Interviewer: The target is the RsbT co-antagonist protein RsbRD N-terminal domain-containing protein, from bacteria.

Target sequence: MLPSLKLLDLMANNADTIARQWVKDVARNPKTPYYHNLNEDKIIPQAVEFYKQLSRVYTDKDPFTSIQKFMGKFAEALFNDGIPLHEALYAIVLMRRHIWLYAEFQAIFVTVVEQLQAMDALTRTILMFDYISYSLTEKYVMLMSSGTKKK

Starting minibinder: NKELELAEKVFKKLKKKTEQAASEDSKFLYIRFMGKVAKNYKKMAGESKVYKEMEKTIKELRKKYLGN

Structure prediction before any mutation:
Amino acid sequence: MLPSLKLLDLMANNADTIARQWVKDVARNPKTPYYHNLNEDKIIPQAVEFYKQLSRVYTDKDPFTSIQKFMGKFAEALFNDGIPLHEALYAIVLMRRHIWLYAEFQAIFVTVVEQLQAMDALTRTILMFDYISYSLTEKYVMLMSSGTKKK
Amino acid sequence: NKELELAEKVFKKLKKKTEQAASEDSKFLYIRFMGKVAKNYKKMAGESKVYKEMEKTIKELRKKYLGN
């Protein structure tokens, strides 16, 4: 099954826009209160890098190792920003949601053939975000066990 | 016609994926996309019996999994 290039192109060409929409969401979302205190100028580049890295690995046959690599840096940045694990996980859910909200806004999956491609792309992004959530959690557990800074 | 049959197959596959998805957010995304498939079906075939069944199915899934 070929991964949908429309979704890859969407993320690659619009990472800044998608990231800025995500930042506005976490800045106001009642489930991410720790993000409300962060400087947007700090977190926008982190989110842009996340979407660019995701687009680069989107077509990999074995994306798990690639995801672990870029999630190590991303997770460490969130941990050092003081984001608790459950909010970091919810923020990741929102990052996936904002891809699909933007895809809908750009109307890239309208016809029946495009909707078949979208179904495969949706399934793949759900799987990739399961790996992302695992990698985030794994890194947080490692960081938490190497220090006792949760006060 | 073949395009309408394909649309019905896509809708059925999305329904199965909704039922199989592990998380509320994954179910939300699949159900939202089922809505798009139904809207396009209506555009192609009007307010047919099949379209009405699609809308009924979406309403049931929203209530069951999303509390709507």

All structures and changes in binding discussed here are computed predictions, not measurements.

Is a binder with A7L, L29E and F33Y something I'd regret ordering?

Designer: Probably; predicted binding gets worse. In the parent, A7 on helix 1 touches target V112. On helix 2, L29 lies against target R96, W100 and L122, and F33 against target F109, Q115 and A118. Putting glutamate in a largely hydrophobic spot is a plausible cost, but the variant has no reliable pose and the changes can't be separated. The starting design stays the parent.

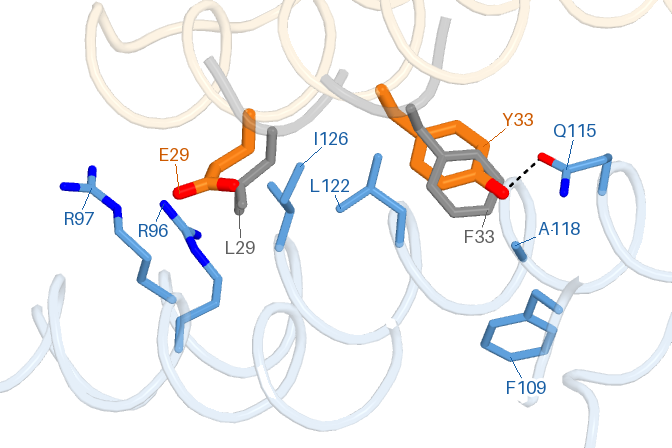
Binder changes F33Y and L29E are shown near target R96, F109, Q115 and L122, with old side chains gray, new ones orange and target residues blue. Here and below, any dashes link polar atoms that lie close in one sampled model; the text follows the consensus of the predictions, so the two can differ.

Interviewer: How would L6I, L14R and F28Y change the interaction with the target?

Designer: They are predicted to weaken it greatly, so they are dropped. The parent's L6, L14 and F28 rest on target V112, M119 and R97, respectively. Arginine may be a poor partner for that nonpolar methionine, though with several changes and no dependable model of the complex, that is a guess.

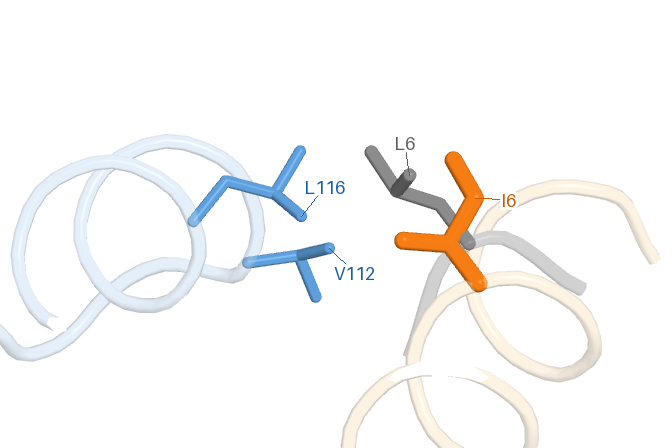
Binder change L6I is shown with target V112 and L116.

Interviewer: Is binding preserved in the K17I variant?

Designer: No, predicted binding is reduced. Binder K17, on helix 1, lies along target M119 and hydrogen bonds to target T123. Isoleucine keeps the methionine contact but has no polar tip to make the bond, which may contribute to the loss. Binder L29 picks up a contact with target R97, apparently without compensating. Lysine stays.

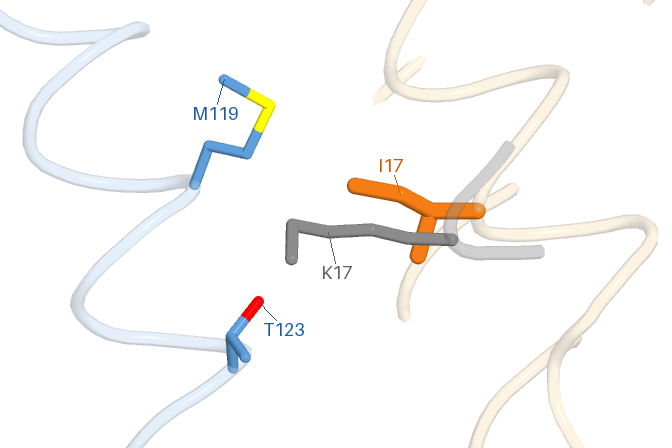
Binder change K17I is shown with target M119 and T123.

Interviewer: Characterise the effect of R32N on binding.

Designer: Unfavourable: modelled binding suffers. The parent's R32, on helix 2, leans on target L101 and forms a salt bridge with target E104. Asparagine still hydrogen bonds to that glutamate, but gives up the charge pairing and the leucine contact. Length, positive charge or both seem useful here, and arginine is kept.

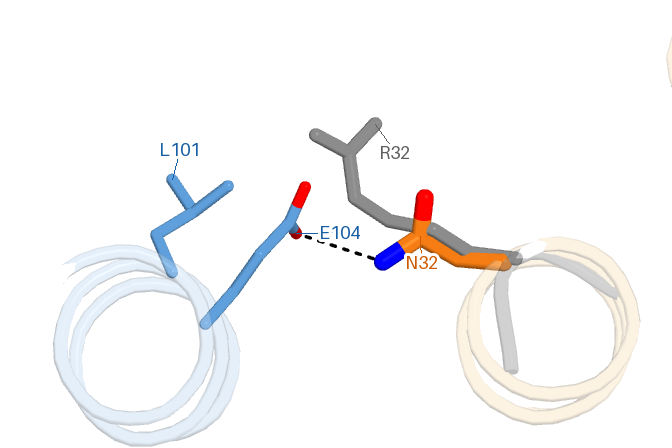
Binder change R32N is shown with target L101 and E104.

Interviewer: Is V10L an upgrade?

Designer: No, more of a sidegrade in the predictions. Binder V10, on helix 1, touches target L116, and the longer leucine also reaches target Q115 and M119. Binder F33 gains contact with that methionine too. However, binder L6 leaves target V112, binder V37 leaves target Q115, and binder K17 loses its bond to target T123. Gains and losses may cancel, and the parent is unchanged.

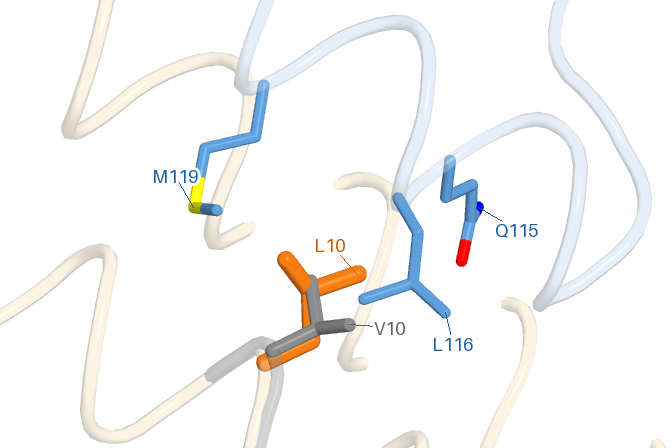
Binder change V10L is shown with target Q115, L116 and M119.

Interviewer: Up, down, or flat: binding after E3M, L6F and D25Y?

Designer: Sharply down, by prediction. The parent's E3 and L6 both touch target V112, while its D25, on helix 2, sits against target V93 and forms salt bridges with target R96 and R97. Tyrosine cannot supply that negative charge, which makes it a suspect. The variant can't be placed with confidence, though, and the helix 1 changes could also matter. None is kept.

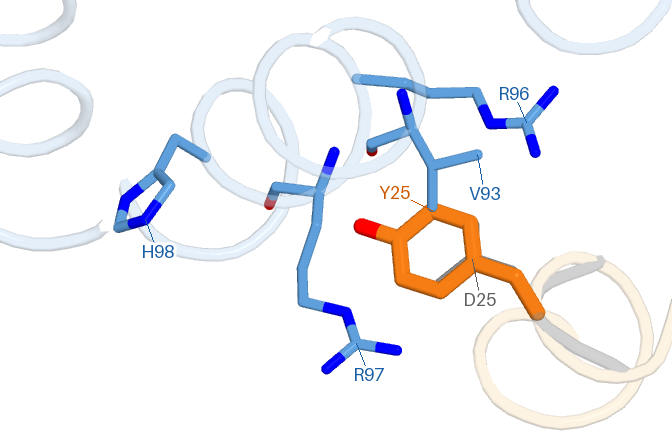
Binder change D25Y, laid onto the parent's pose, is shown with target V93, R96, R97 and H98.

Interviewer: Would I regret ordering S26N, binding-wise?

Designer: Probably; predicted binding gets much worse. Binder S26 sits on helix 2 against target I126, and this change alone leaves no trustworthy bound arrangement. My inference is that the space suits a small side chain and asparagine's amide crowds it. Serine stays.

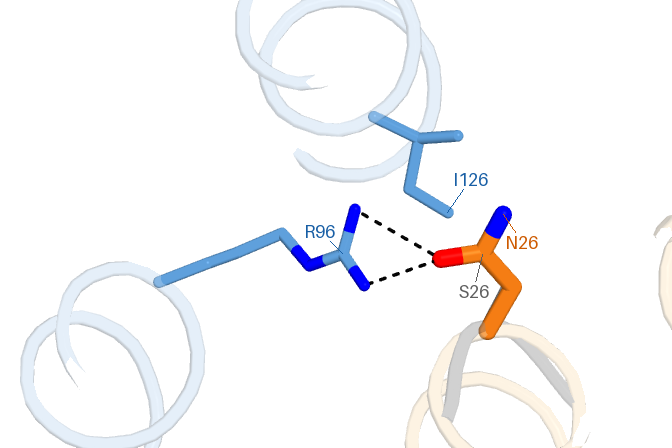
Binder change S26N is shown with target R96 and I126.

Interviewer: How would Y30K change the interaction?

Designer: It is expected to weaken it severely. Binder Y30, on helix 2, rests against target L122 and I126 and hydrogen bonds to target T123. Lysine would replace a broad ring with a flexible, charged chain beside hydrophobic residues. That mismatch is a likely reason, although there is no convincing pose to inspect. Tyrosine is retained.

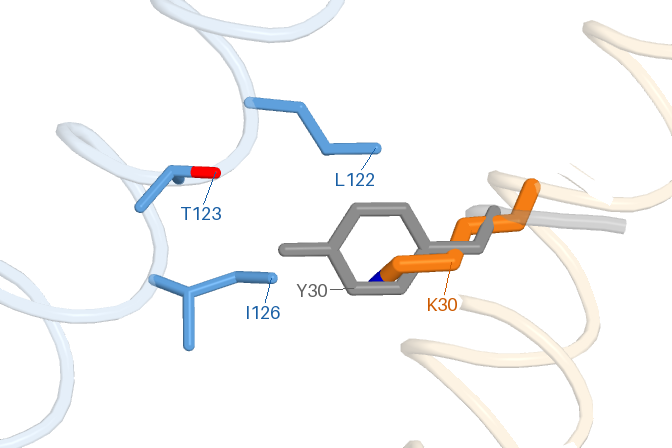
Binder change Y30K is shown with target L122, T123 and I126.

Interviewer: Does the K17M variant preserve binding?

Designer: No, computed binding is reduced, and the parent stands. Like isoleucine, methionine keeps contact with target M119 and loses the hydrogen bond to target T123. This time binder Y30 also loses its bond to that threonine. A purely nonpolar side chain at binder position 17 seems a poor trade.

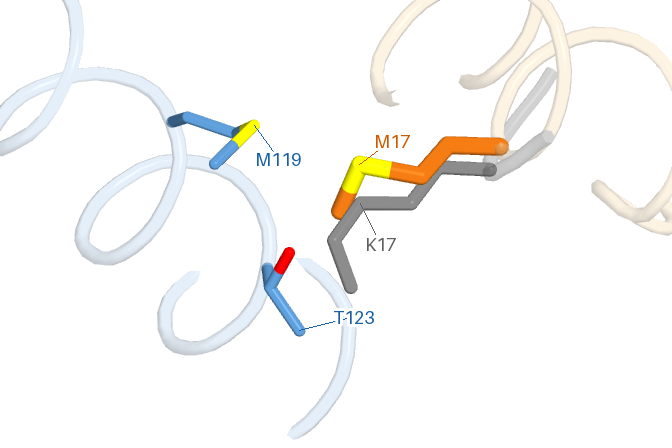
Binder change K17M is shown with target M119 and T123.

Interviewer: How would you characterise the effect of F28W?

Designer: Favourable: predicted binding improves. Both rings, on binder helix 2, lie against target R97, and in the variant binder F33 also reaches target L122. Tryptophan's larger, electron-rich ring generally pairs well with arginine, which could explain a gain with no new partner at that position. This variant becomes the parent.

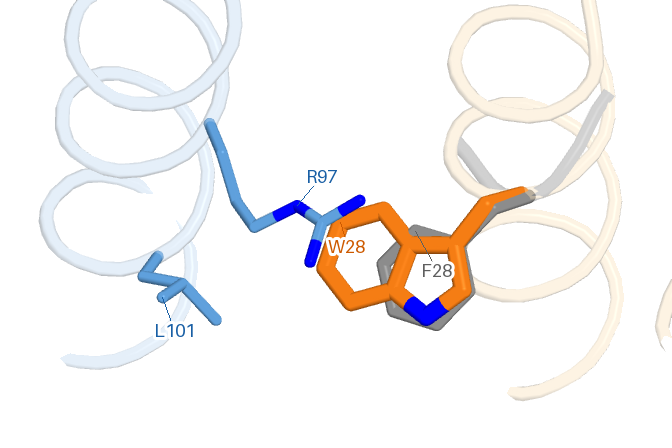
Binder change F28W is shown with target R97 and L101.

Interviewer: Is the combination of S23R, R32K and V37A an upgrade?

Designer: No, a large predicted downgrade. The binder's loop residue S23 only grazes target R96, whereas arginine forms a salt bridge with target D130. Binder K32 keeps the bridge to target E104, but shrinking binder V37 nearly removes its contact with target Q115.

Elsewhere, binder F33, K36 and M44 lose packing against target Q115, E104 and V112, respectively, while binder S26, F33 and N40 find new contacts. The lost packing may outweigh those additions, but no single change can be blamed. All are discarded.

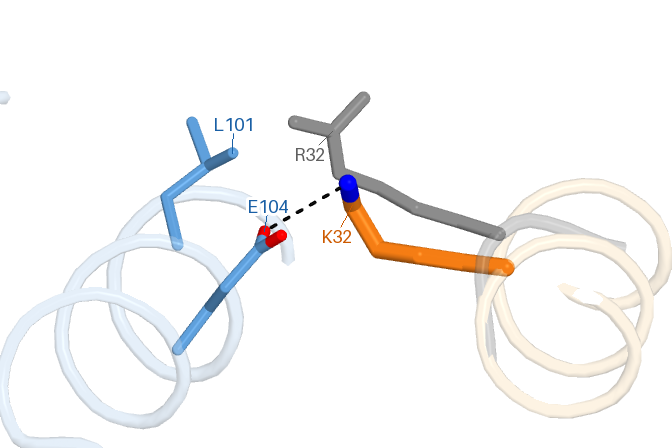
Binder change R32K is shown with target L101 and E104.

Interviewer: Up, down, or flat after A7L, V10Y and F33E?

Designer: Far down in predicted binding, so the parent stays. Binder L7 still touches target V112, and binder Y10 adds that valine to the position's partners. Binder E33 gives up target F109, Q115 and A118, keeps L122, and touches and hydrogen bonds to target W100. It also sits near the like charge of target E104. Repulsion and lost hydrophobic packing are plausible costs, though the bulkier helix 1 residues may contribute, and binder V37 and M44 lose their contacts too.

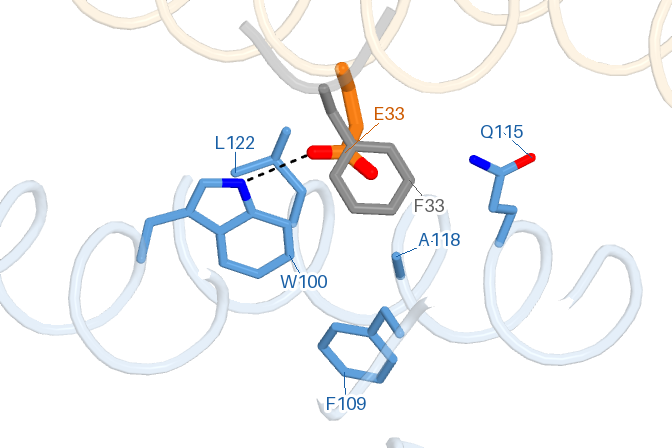
Binder change F33E is shown with target W100, F109, Q115, A118 and L122.

Interviewer: Is the variant with E3R, A7P and Y30L one I'd regret ordering?

Designer: Probably; modelled binding gets worse. Binder R3 loses steady contact with target V112. Binder P7 keeps it, but proline tends to disturb helices. Binder L30 preserves the packing against target L122 and I126 without tyrosine's bond to target T123. Any of these could hurt, despite a new hydrogen bond from binder S26 to target R96. Nothing carries forward.

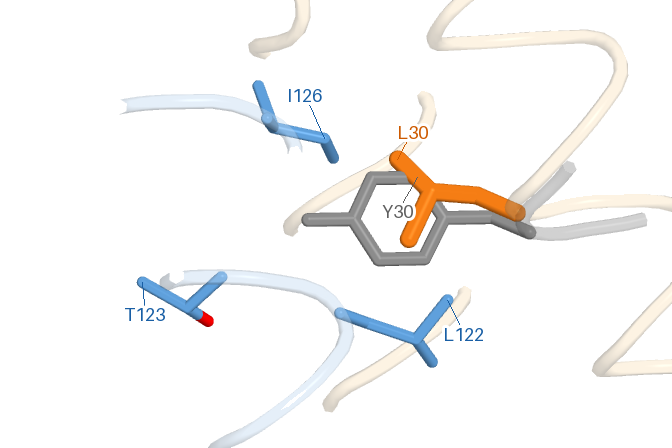
Binder change Y30L is shown with target L122, T123 and I126.

Interviewer: What would A7M do to the interaction?

Designer: It would weaken it a great deal, according to the prediction. Binder A7 meets target V112 with only a methyl group for a side chain. No reliable complex emerges with methionine, so I can only infer that a longer chain interferes with how helix 1 settles on the target. Alanine stays.

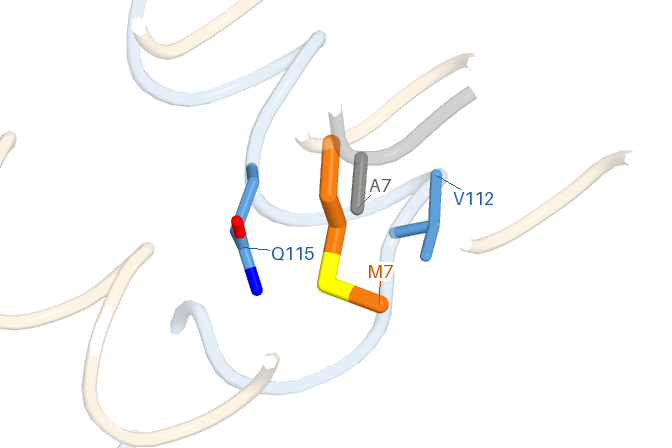
Binder change A7M is shown with target V112 and Q115.

Interviewer: Is binding preserved with V10L, K17H and F33L together?

Designer: Preserved and greatly improved, in the prediction. Binder L10 touches target Q115, L116 and M119, as valine does in this parent. Binder H17 trades lysine's bond to target T123 for packing against M119. Binder L33 keeps target A118 and gains M119, letting go of F109, Q115 and L122. Binder K36 loses its salt bridge to target E104.

All the new side chains meet target M119, so a better fit around it is one reading, though the contacts don't readily explain so large a gain. V10L alone is about neutral in the earlier parent, and the other changes aren't isolated, so credit goes to the set. This is the new parent.

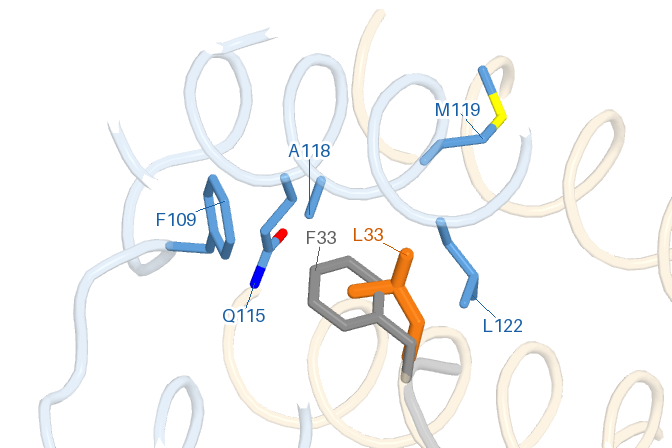
Binder change F33L is shown with target F109, Q115, A118, M119 and L122.

Interviewer: Characterise the effect of E3A, L14F and K36I.

Designer: Strongly unfavourable for predicted binding. The parent's E3 touches target V112, and its L14 touches target M119. Its K36, on helix 2, lies against target E104 and has a backbone hydrogen bond with target Q115. Phenylalanine might crowd the methionine, and isoleucine removes a positive charge beside the glutamate. Without a credible pose, neither idea can be checked. The parent is kept.

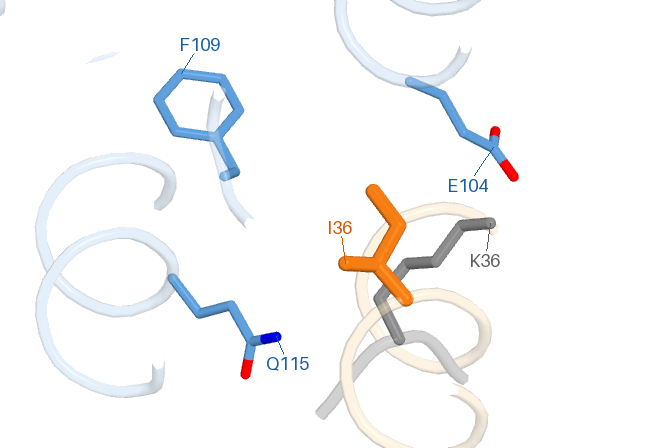
Binder change K36I is shown with target E104, F109 and Q115.

Interviewer: Does E3T count as an upgrade?

Designer: No, a predicted sidegrade. Threonine touches target V112 just as glutamate does, and other contacts hold steady. This position near the start of binder helix 1 apparently doesn't need a negative charge. With no clear gain, glutamate remains.

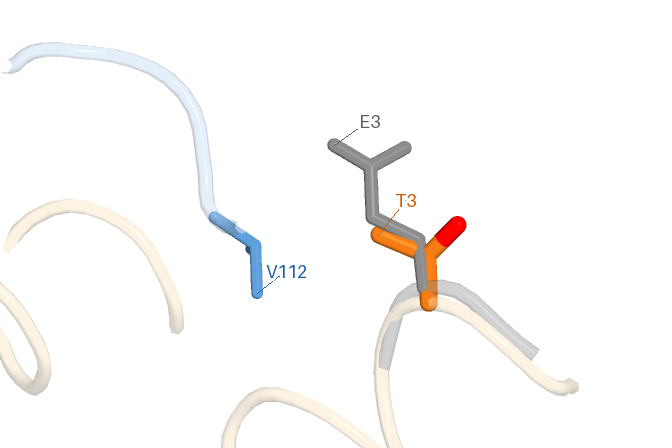
Binder change E3T is shown with target V112.

Interviewer: Up, down, or flat: binding after A7E?

Designer: Down, as modelled. Glutamate still touches target V112, but binder E3 and M44 lose that valine, and binder V37 loses target Q115. In exchange, binder W28 reaches target L101 and binder N40 bonds to the backbone of target V110. The larger, charged side chain seems to unsettle the surrounding packing, so alanine is retained.

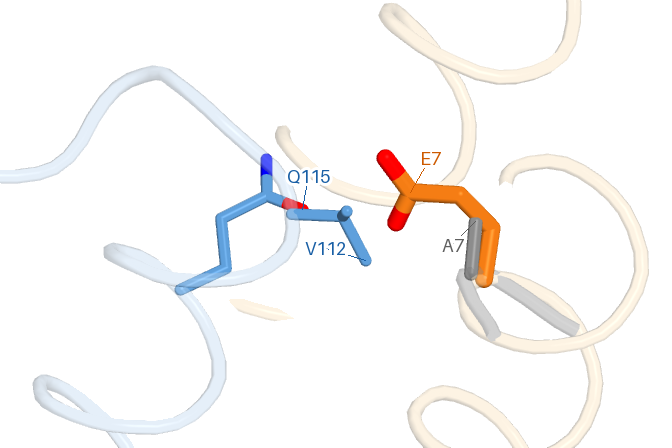
Binder change A7E is shown with target V112 and Q115.

Interviewer: Would I regret ordering A7L, L10I and W28F together?

Designer: Probably; expected binding gets worse, and the parent stands. Binder L7 keeps target V112 and binder F28 keeps target R97, but binder I10 holds only target L116, losing Q115 and M119. Binder M44 also leaves target V112, while binder N40 gains hydrogen bonds to target Q115 and the V110 backbone. Enlarging position 7 and undoing the tryptophan both look costly given earlier variants, though their shares here are unknown.

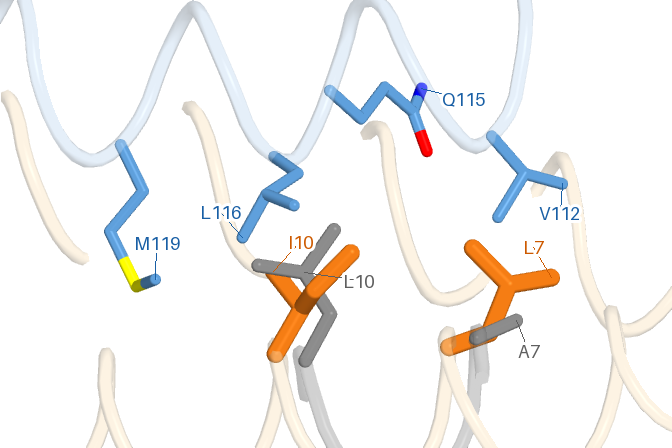
Binder changes L10I and A7L are shown with target V112, Q115, L116 and M119.

Interviewer: Which design is best overall?

Designer: The one carrying V10L, K17H, F28W and F33L. Its predicted binding is far better than the starting design's, and its interface is modelled with confidence.

Final sequence: NKELELAEKLFKKLKKHTEQAASEDSKWLYIRLMGKVAKNYKKMAGESKVYKEMEKTIKELRKKYLGN

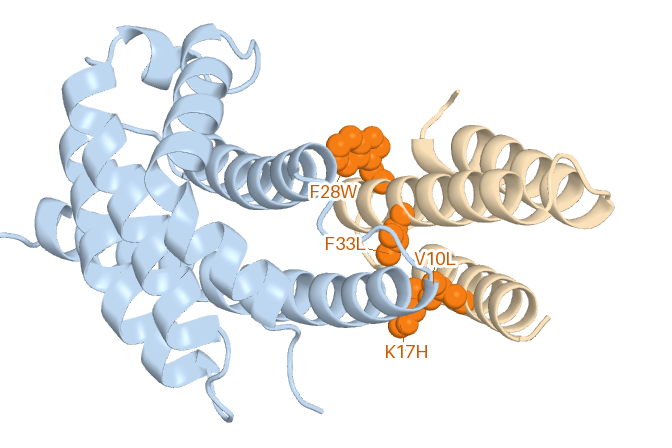
The whole final complex is shown with the target pale blue, the binder pale orange and side chains that differ from the start as orange spheres.

Interviewer: What does this target want from a binder?

Designer: The predictions favour close, largely nonpolar packing around target M119, supplied by binder L10, K13, L14, H17 and L33. The benefit of L10, H17 and L33 is seen only as a set. Beside target L122, T123 and I126, they favour a small serine at binder position 26 and a tyrosine at 30 that both packs and hydrogen bonds, with binder L29 covering target W100 and L122.

At the charged patches, the favoured design sets its acidic D25 against target R96 and R97, its tryptophan at 28 against target R97, and its long, basic R32 and K36 beside target E104. Around target V112 and Q115, it keeps a small alanine at 7 and contacts from its V37 and M44, while its position 3 tolerates threonine.

The predictions argue against enlarging binder positions 7 or 26, putting isoleucine or methionine at 17, lysine at 30 or asparagine at 32. Charges at the hydrophobic positions 14, 29 and 33 also look worth avoiding, though that evidence comes only from combined changes.